Biochemist: What surface does the binder cover?

Structural biologist: A helical face of a Bacillus halotolerans tetratricopeptide repeat protein, mixing hydrophobic and charged side chains. All structures and binding changes here are computed, not measured.

Biochemist: The target sequence: MKKGLQDAFKIGKKYLIATFHMNLGIVYRSVGQYDLSIQNLMKALQVFQEEKHIFKSKTLFNLFHVLAQKGEMNKALLYFEQGSAIVLRNNDYEYQAKFKLLKGLYFPMKMFL

The starting antibody Fv: VH: DVQLQESGPSLVKPSQTLSLTCSVTGDSIKYLSASWIRKFPGNRLEYMGFVFTDGDTFYNPSLKSRISITRDTSKNQYYLDLNSVTTEDTATYYCANLLYGYWGQGTLVTVSA VL: DIVLTQSPATLSVTPGNSVSLSCRASQSVDKLLHWYQQKSHESPRLLIKYATTLESGIPSRFSGSGSGTDFTLSINSVETEDFGMYFCQQLDELPRTFGGGTKLEIK

This is the structural model for those sequences.
């Protein structure tokens, strides 16, 4: 009983720290600090992916965004793959639209044909 | 449970096009991505490419644009075409979803005169 | 492309003993590395995801460690069903790449 409660408290603290890293990563992207953005978003993703947290898709979207802005397209596409599947299955129409718009912005080559 | 199954010819002549089908059960492929991977004699694995949930593709540059990956969501199938094959394309071919670890059983394709 | 180098190529072990398999990446992949097992005439089976997370249904004698460029798969008290090929695979960038494999065989 006490062990299970201690584990639940540690998990809750883990999520708060991960949410801080996610938000910091978003801010670092907005000010052009792409490497710091990626570092923080990856720390958040490790927790949200392991624990299947609801912020996983938001973290994946922001990783897709910052990597695309940095020009690392072959890395960015792997976060699009993960995030687009989640938001389609969960009927997350807001993030479906966000992923689609961002993909069209940074990967327009298919539109020429 | 999601299951993938490869099908197609086991023997293809040099210079022909190798064509394989991946049939998916247990989920709709509109929510999935799929990769094609091959294992050469000697156990080397090569990632060939994949198709996203939106139908866009990525191809390994090593295949020099010989590869085409398509899908039909109404039949719940993925397709691989590999043009201008040589004996060096002899391998066991897999379709897979590498995010969730779903693999087909593999199909051996031999390229021989 | 990110090159994954696995060592040793072959590892002979007596059942009941423990082993470690190495995978080294040519550049940092953070924790974006999977471990697979493939037995003869079977498809690959996911064991460890994201370097350290045990896949559901995989025995706890399997564990993964590492981050960056150096990764280890550990098998505590090897059982006879564990013999076969082991591959690492990176998920950091396209194209996804695989290691050359380690064959685990009976001593």
């Amino acid at each position: 009983m006490k062990k299970g409660l201690q584990d639940a408290f540690k998990i809750g603290k883990k999520y708060l720290i991960a949410t801080f890293h996610m938000n910091l990563g978003i801010v670092y992207r907005s000010v052009g600090q792409y490497d710091l953005s990626i570092q923080n978003l990856m720390k958040a993703l490790q927790v949200f992916q392991e624990e299947k947290h609801i912020f996983k898709s938001k973290t994946l979207f922001n990783l897709f965004h910052v990597l695309a802005q940095k020009g690392e397209m072959n890395k960015a596409l792997l976060y699009f793959e993960q995030g687009s599947a989640i938001v389609l299955r969960n009927n997350d129409y807001e993030y479906q639209a966000k992923f689609k718009l961002l993909k069209g912005l940074y990967f327009p080559m298919k539109m020429f044909l | 449970d999601v299951q993938l199954q490869e099908s197609g010819p086991s023997l293809v002549k040099p210079s022909q096009t190798l064509s394989l089908t991946c049939s998916v059960t247990g989920d709709s492929i509109k929510y999935l991505s799929a990769s094609w991977i091959r294992k050469f004699p000697g156990n080397r694995l090569e990632y060939m490419g994949f198709v996203f949930t939106d139908g866009d593709t990525f191809y390994n540059p090593s295949l020099k644009s010989r590869i085409s990956i398509t899908r039909d969501t109404s039949k719940n199938q993925y397709y691989l075409d590999l043009n201008s094959v040589t004996t060096e394309d002899t391998a066991t071919y897999y379709c897979a979803n590498l995010l969730y670890g779903y693999w087909g059983q593999g199909t051996l394709v031999t390229v021989s005169a | 492309d990110i090159v994954l180098t696995q060592s040793p190529a072959t590892l002979s072990v007596t059942p009941g003993n423990s082993v470690s398999l190495s995978c080294r990446a040519s550049q940092s992949v953070d924790k974006l590395l999977h471990w697979y097992q493939q037995k003869s005439h079977e498809s690959p089976r996911l064991l460890i995801k994201y370097a350290t997370t045990l896949e559901s249904g995989i025995p706890s004698r399997f564990s993964g460690s590492g981050s960056g460029t150096d990764f280890t798969l550990s098998i505590n008290s090897v059982e006879t069903e564990d013999f076969g090929m082991y591959f690492c695979q990176q998920l950091d960038e396209l194209p996804r790449t695989f290691g050359g494999g380690t064959k685990l065989e009976i001593k």

Numbering is sequential along each chain. H: and L: mark the binder's heavy and light chains; target residues have no prefix.

The first trial pairs H:F52H with H:T57D. In CDR-H2, H:Phe52 lies against Leu77, Phe80 and Glu81, while H:Thr57 makes no lasting contact. Enhancing, neutral or detrimental?

Structural biologist: Strongly detrimental, by prediction. H:Asp57 gains a salt bridge to Lys110, but H:His52 loses Leu77, as does L:Leu94. A polar ring may suit this hydrophobic patch poorly, though neither replacement is isolated.

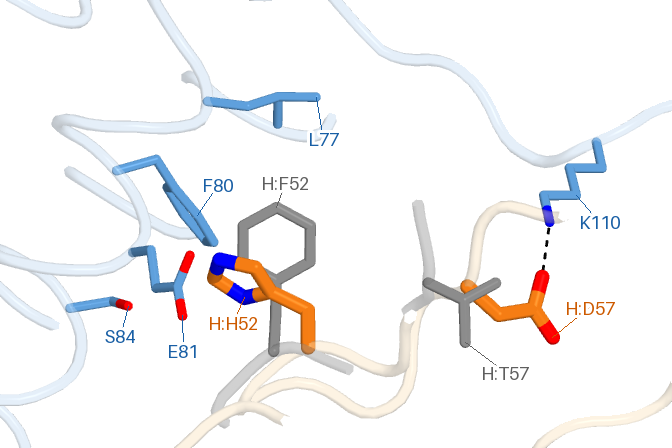
H:F52H and H:T57D near Leu77, Phe80, Glu81 and Lys110, with old side chains gray, new ones orange and target residues blue. Here and below, any dashes link polar atoms that lie close in one sampled model; the description keeps to bonds found in a majority of the models.

Biochemist: L:Tyr50, in CDR-L2, rests against Gln49 and hydrogen-bonds to it. Does L:Y50V leave affinity intact?

Structural biologist: No, predicted affinity drops sharply. Valine leaves Gln49, and heavy-chain contacts with Phe80, Glu81 and Lys110 also go. That suggests a wider disturbance, whose cause is unclear.

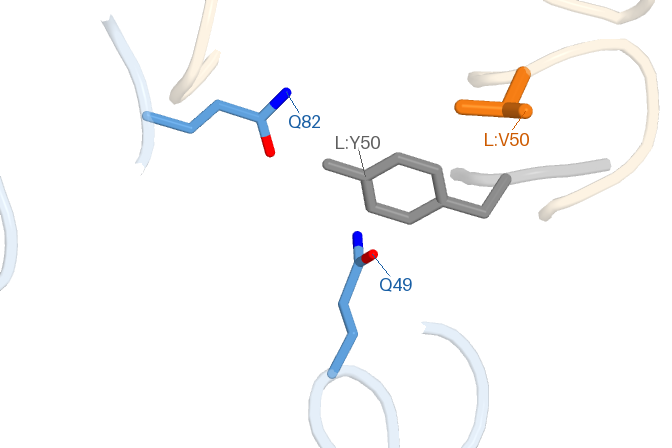
L:Y50V with Gln49 and Gln82.

Biochemist: H:Thr53 hydrogen-bonds to Ser84 and touches Ala85 and Leu88. Does H:T53L cost us anything?

Structural biologist: Yes, modelled binding weakens. Leucine reaches all three but has no hydroxyl for the bond. Its bulk may also shift the loop, since H:Phe50 and H:Phe52 both lose Glu81.

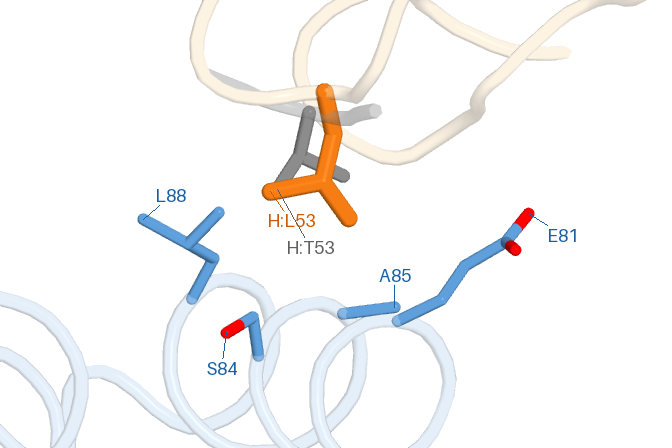
H:T53L with Glu81, Ser84, Ala85 and Leu88.

Biochemist: L:Leu91, in CDR-L3, only grazes Leu78. Sort L:L91V: stronger binder, weaker binder or no change?

Structural biologist: Stronger, as predicted, so it enters the working design. Valine also just grazes Leu78, and the contacts don't explain the gain.

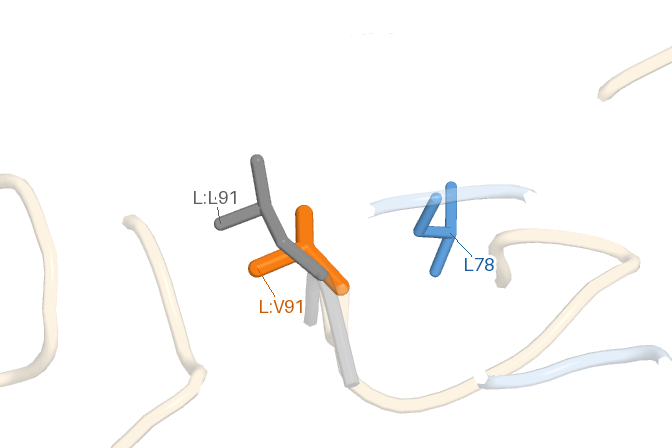
L:L91V beside Leu78.

Biochemist: L:Leu94 nestles against Asn74, Leu77 and Leu78, its backbone hydrogen-bonding to Asn74. I'm worried L:L94H might wreck binding. Should I be?

Structural biologist: Yes, binding is predicted to worsen. Histidine keeps the backbone bonds and adds a hydrogen bond to Glu81, but no longer fits closely against Asn74, and H:Asp54 loses Phe80. A rigid ring may sit less well here than a flexible chain.

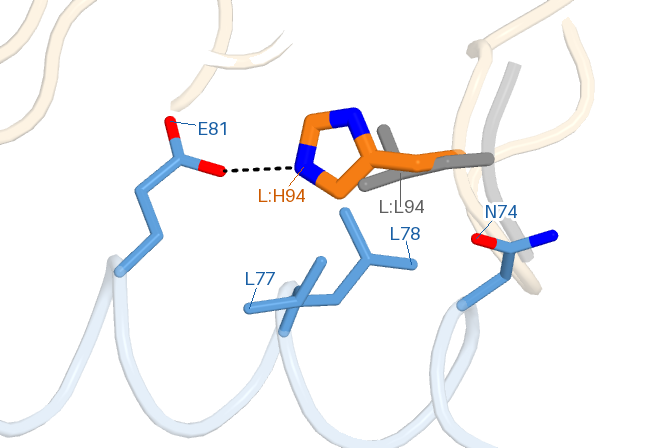
L:L94H with Asn74, Leu77, Leu78 and Glu81.

Biochemist: H:Phe50 touches Glu81, and H:Tyr100 in CDR-H3 lies against Glu51 and hydrogen-bonds to it. Is the binder improved by H:F50L with H:Y100R?

Structural biologist: It appears so in the prediction, and both join the working design. H:Leu50 still touches Glu81, while H:Arg100 gives up Glu51 and sits near the like-charged Arg89. Those contacts don't account for the gain.

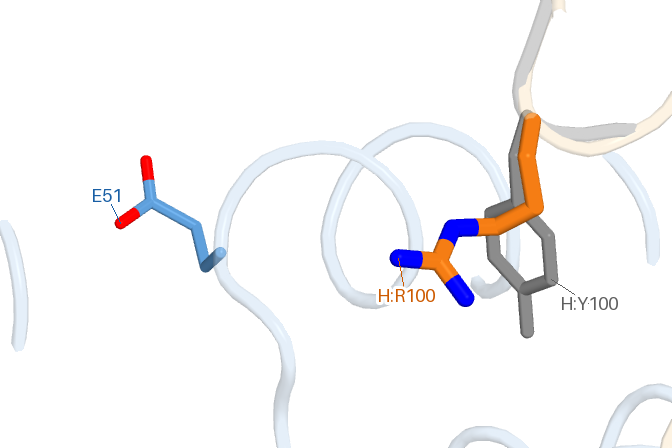
H:Y100R with Glu51.

Biochemist: H:Leu99 leans on Glu81 and Gln82, and L:Asp92 forms a salt bridge with Lys75. How would you classify H:L99T with L:D92S?

Structural biologist: Computed to be neutral, so the working design stands. Threonine keeps both contacts, while serine only brushes Lys75 and Leu78. That salt bridge may contribute little.

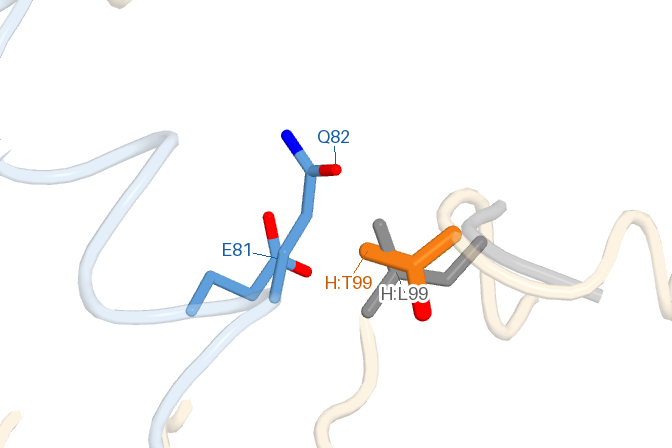
H:L99T with Glu81 and Gln82.

Biochemist: H:Ser33, in CDR-H1, hydrogen-bonds to Glu81. Does affinity survive H:S33N plus H:L99V, replacing the leucine against Glu81 and Gln82?

Structural biologist: Yes, predicted affinity is about the same, and neither is kept. Asparagine bonds to the backbone of Glu81, and valine retains both of leucine's partners, so each seems an adequate substitute.

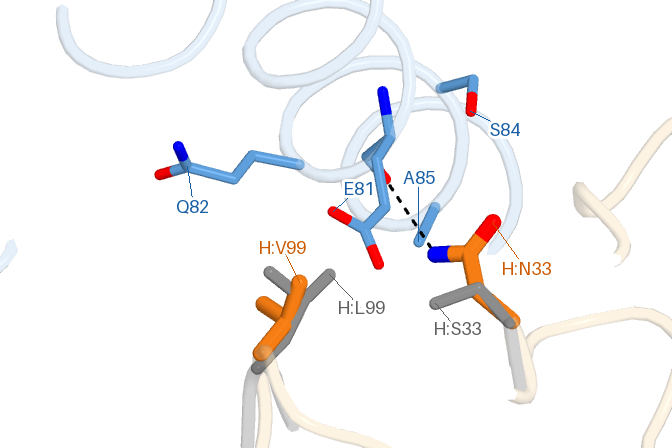
H:S33N and H:L99V with Glu81, Gln82, Ser84 and Ala85.

Biochemist: Is there a cost to H:L99I with L:Y50Q? The old residues meet Glu81 and Gln82, and Gln49, respectively.

Structural biologist: No cost or gain is predicted, so we keep the working design. Isoleucine preserves the packing. Glutamine hardly reaches Gln49, suggesting that tyrosine's hydrogen bond is dispensable.

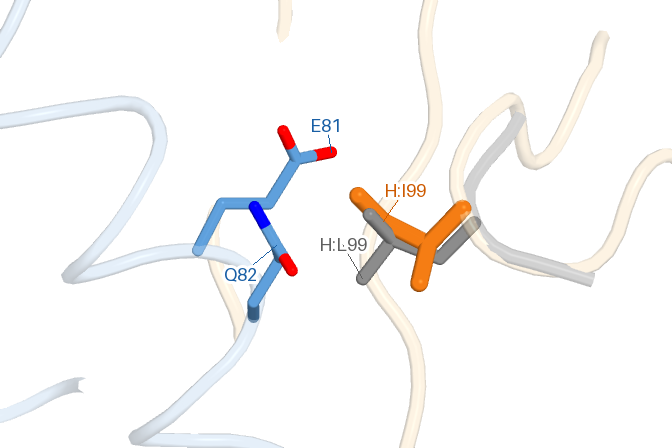
H:L99I with Glu81 and Gln82.

Biochemist: H:D56Y and L:D92N replace aspartates that form salt bridges with Lys103 and Lys75, respectively. Stronger, weaker or no change?

Structural biologist: Essentially no predicted change, and neither carries forward. H:Tyr56 spreads over Leu77, Lys103 and Phe107, perhaps making up in packing for the lost charge. L:Asn92 only skims Lys75 and Leu78.

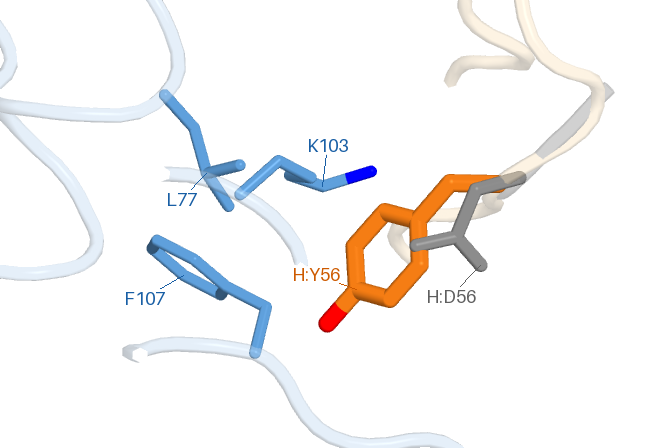
H:D56Y with Leu77, Lys103 and Phe107.

Biochemist: H:Leu50 touches Glu81, and H:Asp56 pairs with Lys103. Should I worry about H:L50F with H:D56S?

Structural biologist: Yes, modelled binding worsens. Phenylalanine still touches Glu81, and serine reduces the salt bridge to a hydrogen bond. This trial can't apportion the loss.

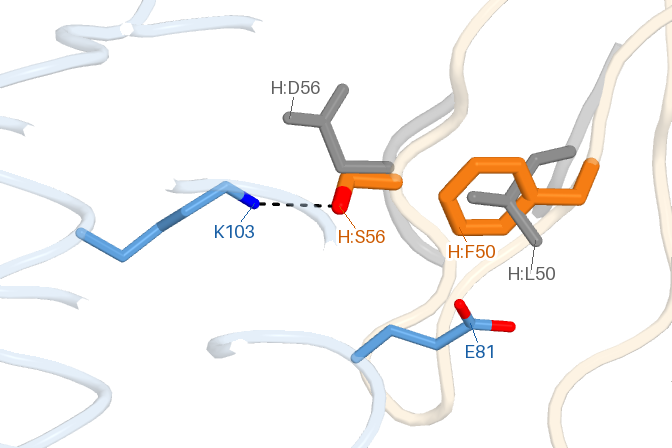
H:D56S and H:L50F with Glu81 and Lys103.

Biochemist: Is the binder improved by H:L50F alone, replacing that leucine beside Glu81?

Structural biologist: It appears not; predicted binding worsens. Both side chains touch Glu81, so perhaps the smaller one simply fits better. This supports a role for H:Leu50 in the earlier gain and means H:Ser56 need not explain the previous loss.

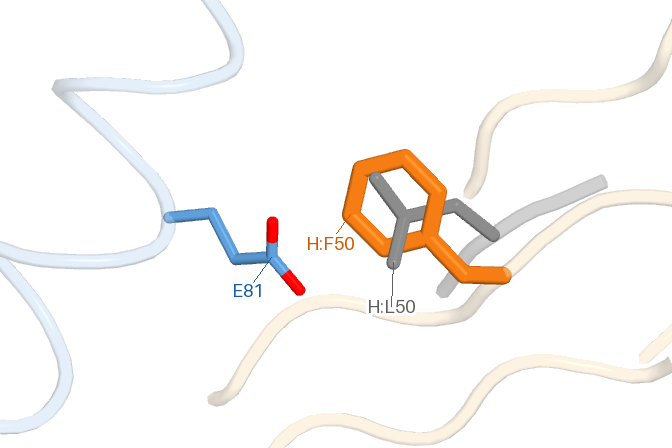
H:L50F beside Glu81.

Biochemist: H:Lys30 just brushes Leu88, and L:Tyr50 bonds to Gln49. Is H:K30N with L:Y50S enhancing, neutral or detrimental?

Structural biologist: Neutral in the model, so neither is adopted. H:Asn30 stays marginal, and L:Ser50 has no stable contact. Losing Gln49 therefore seems insufficient to explain valine's result; polarity may matter, though the surrounding sequences differ.

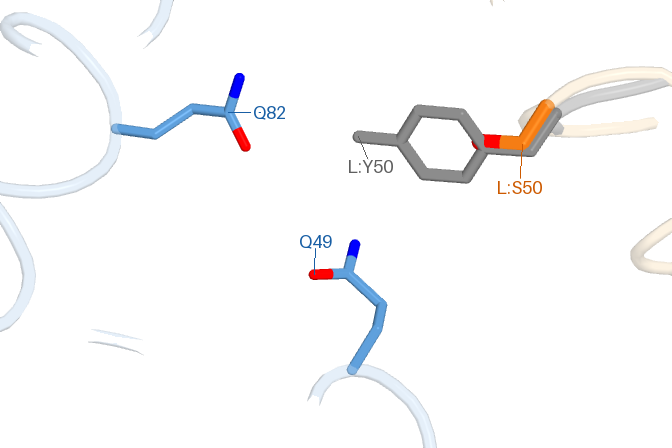
L:Y50S with Gln49 and Gln82.

Biochemist: L:Glu93 lies against Asn74 and Lys75, and L:Leu94 holds Asn74, Leu77 and Leu78. Do L:E93M and L:L94S leave affinity intact?

Structural biologist: No, computed affinity falls steeply. Methionine finds no lasting partner, and serine touches only Asn74, without the backbone bonds. CDR-L3 seems to lose its anchor, though either replacement could be responsible.

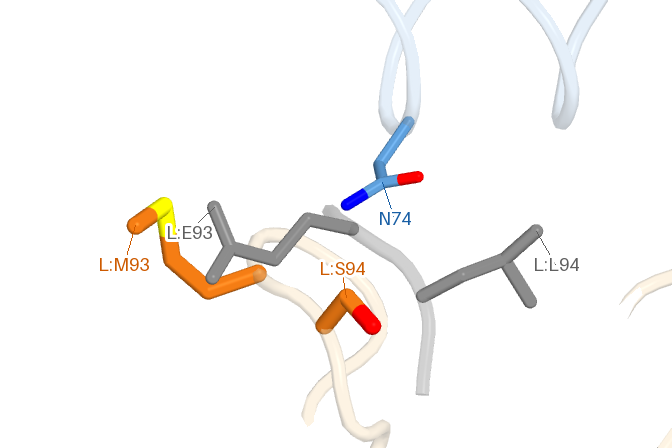
L:L94S and L:E93M near Asn74, with the old binder laid onto the new pose.

Biochemist: H:Tyr31 covers Leu88 and Arg89, and L:Leu94 meets Asn74, Leu77 and Leu78. Does H:Y31L with L:L94E cost us anything?

Structural biologist: No, predicted binding holds about level, and the working design stays. H:Leu31 keeps both partners and adds a backbone hydrogen bond to Arg89, though H:Thr53 loses its bond to Ser84. L:Glu94 preserves leucine's contacts and backbone bonds, suggesting that reach and flexibility matter more there than hydrophobicity.

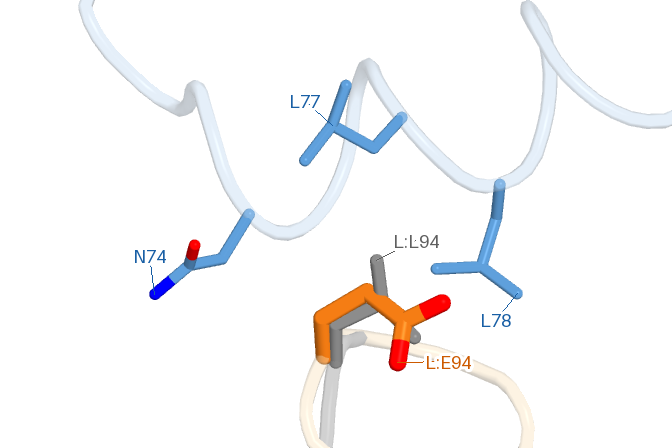
L:L94E with Asn74, Leu77 and Leu78.

Biochemist: Which design is best overall?

Structural biologist: The one carrying L:L91V, H:F50L and H:Y100R. It is predicted to bind far better than the start, with a confidently modelled interface.

Its sequence: VH: DVQLQESGPSLVKPSQTLSLTCSVTGDSIKYLSASWIRKFPGNRLEYMGLVFTDGDTFYNPSLKSRISITRDTSKNQYYLDLNSVTTEDTATYYCANLLRGYWGQGTLVTVSA VL: DIVLTQSPATLSVTPGNSVSLSCRASQSVDKLLHWYQQKSHESPRLLIKYATTLESGIPSRFSGSGSGTDFTLSINSVETEDFGMYFCQQVDELPRTFGGGTKLEIK

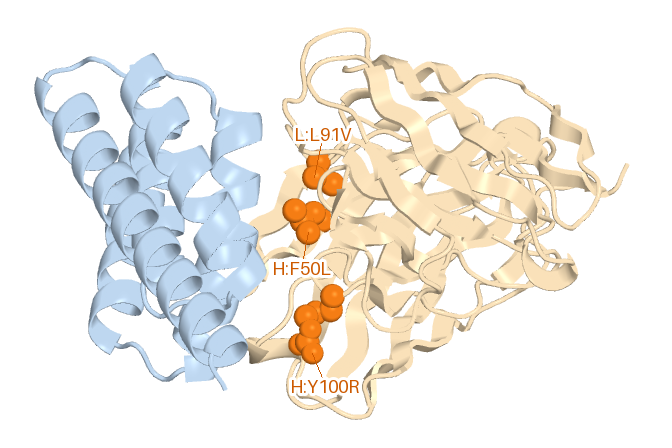
The final complex, with the target pale blue, the binder pale orange and side chains that differ from the start as orange spheres.

Biochemist: So what does this target want?

Structural biologist: The predictions favor a close fit along the helical stretch from Asn74 to Arg89. That means keeping H:Phe52 over Leu77 and Phe80, small hydroxyl-bearing H:Thr53 by Ser84, and L:Glu93 beside a flexible residue at L:94 that reaches Leu77 and Leu78 while its backbone bonds to Asn74. Leucine is preferred to phenylalanine at H:50, and valine to leucine at L:91. H:Arg100 has no demonstrated benefit of its own.

Salt bridges from L:Arg96 to Glu81, H:Asp54 to Lys103 and H:Asp27 to Arg89 persist but are untested. Paired trials suggest latitude at L:92 and H:56, room for compact branched residues at H:99, and tolerance of polar ones at L:50.

The predictions disfavor valine at L:50, leucine at H:53, histidine at L:94, and the pairs H:F52H with H:T57D and L:E93M with L:L94S. A new hydrogen bond or salt bridge does not appear to repay disrupted packing.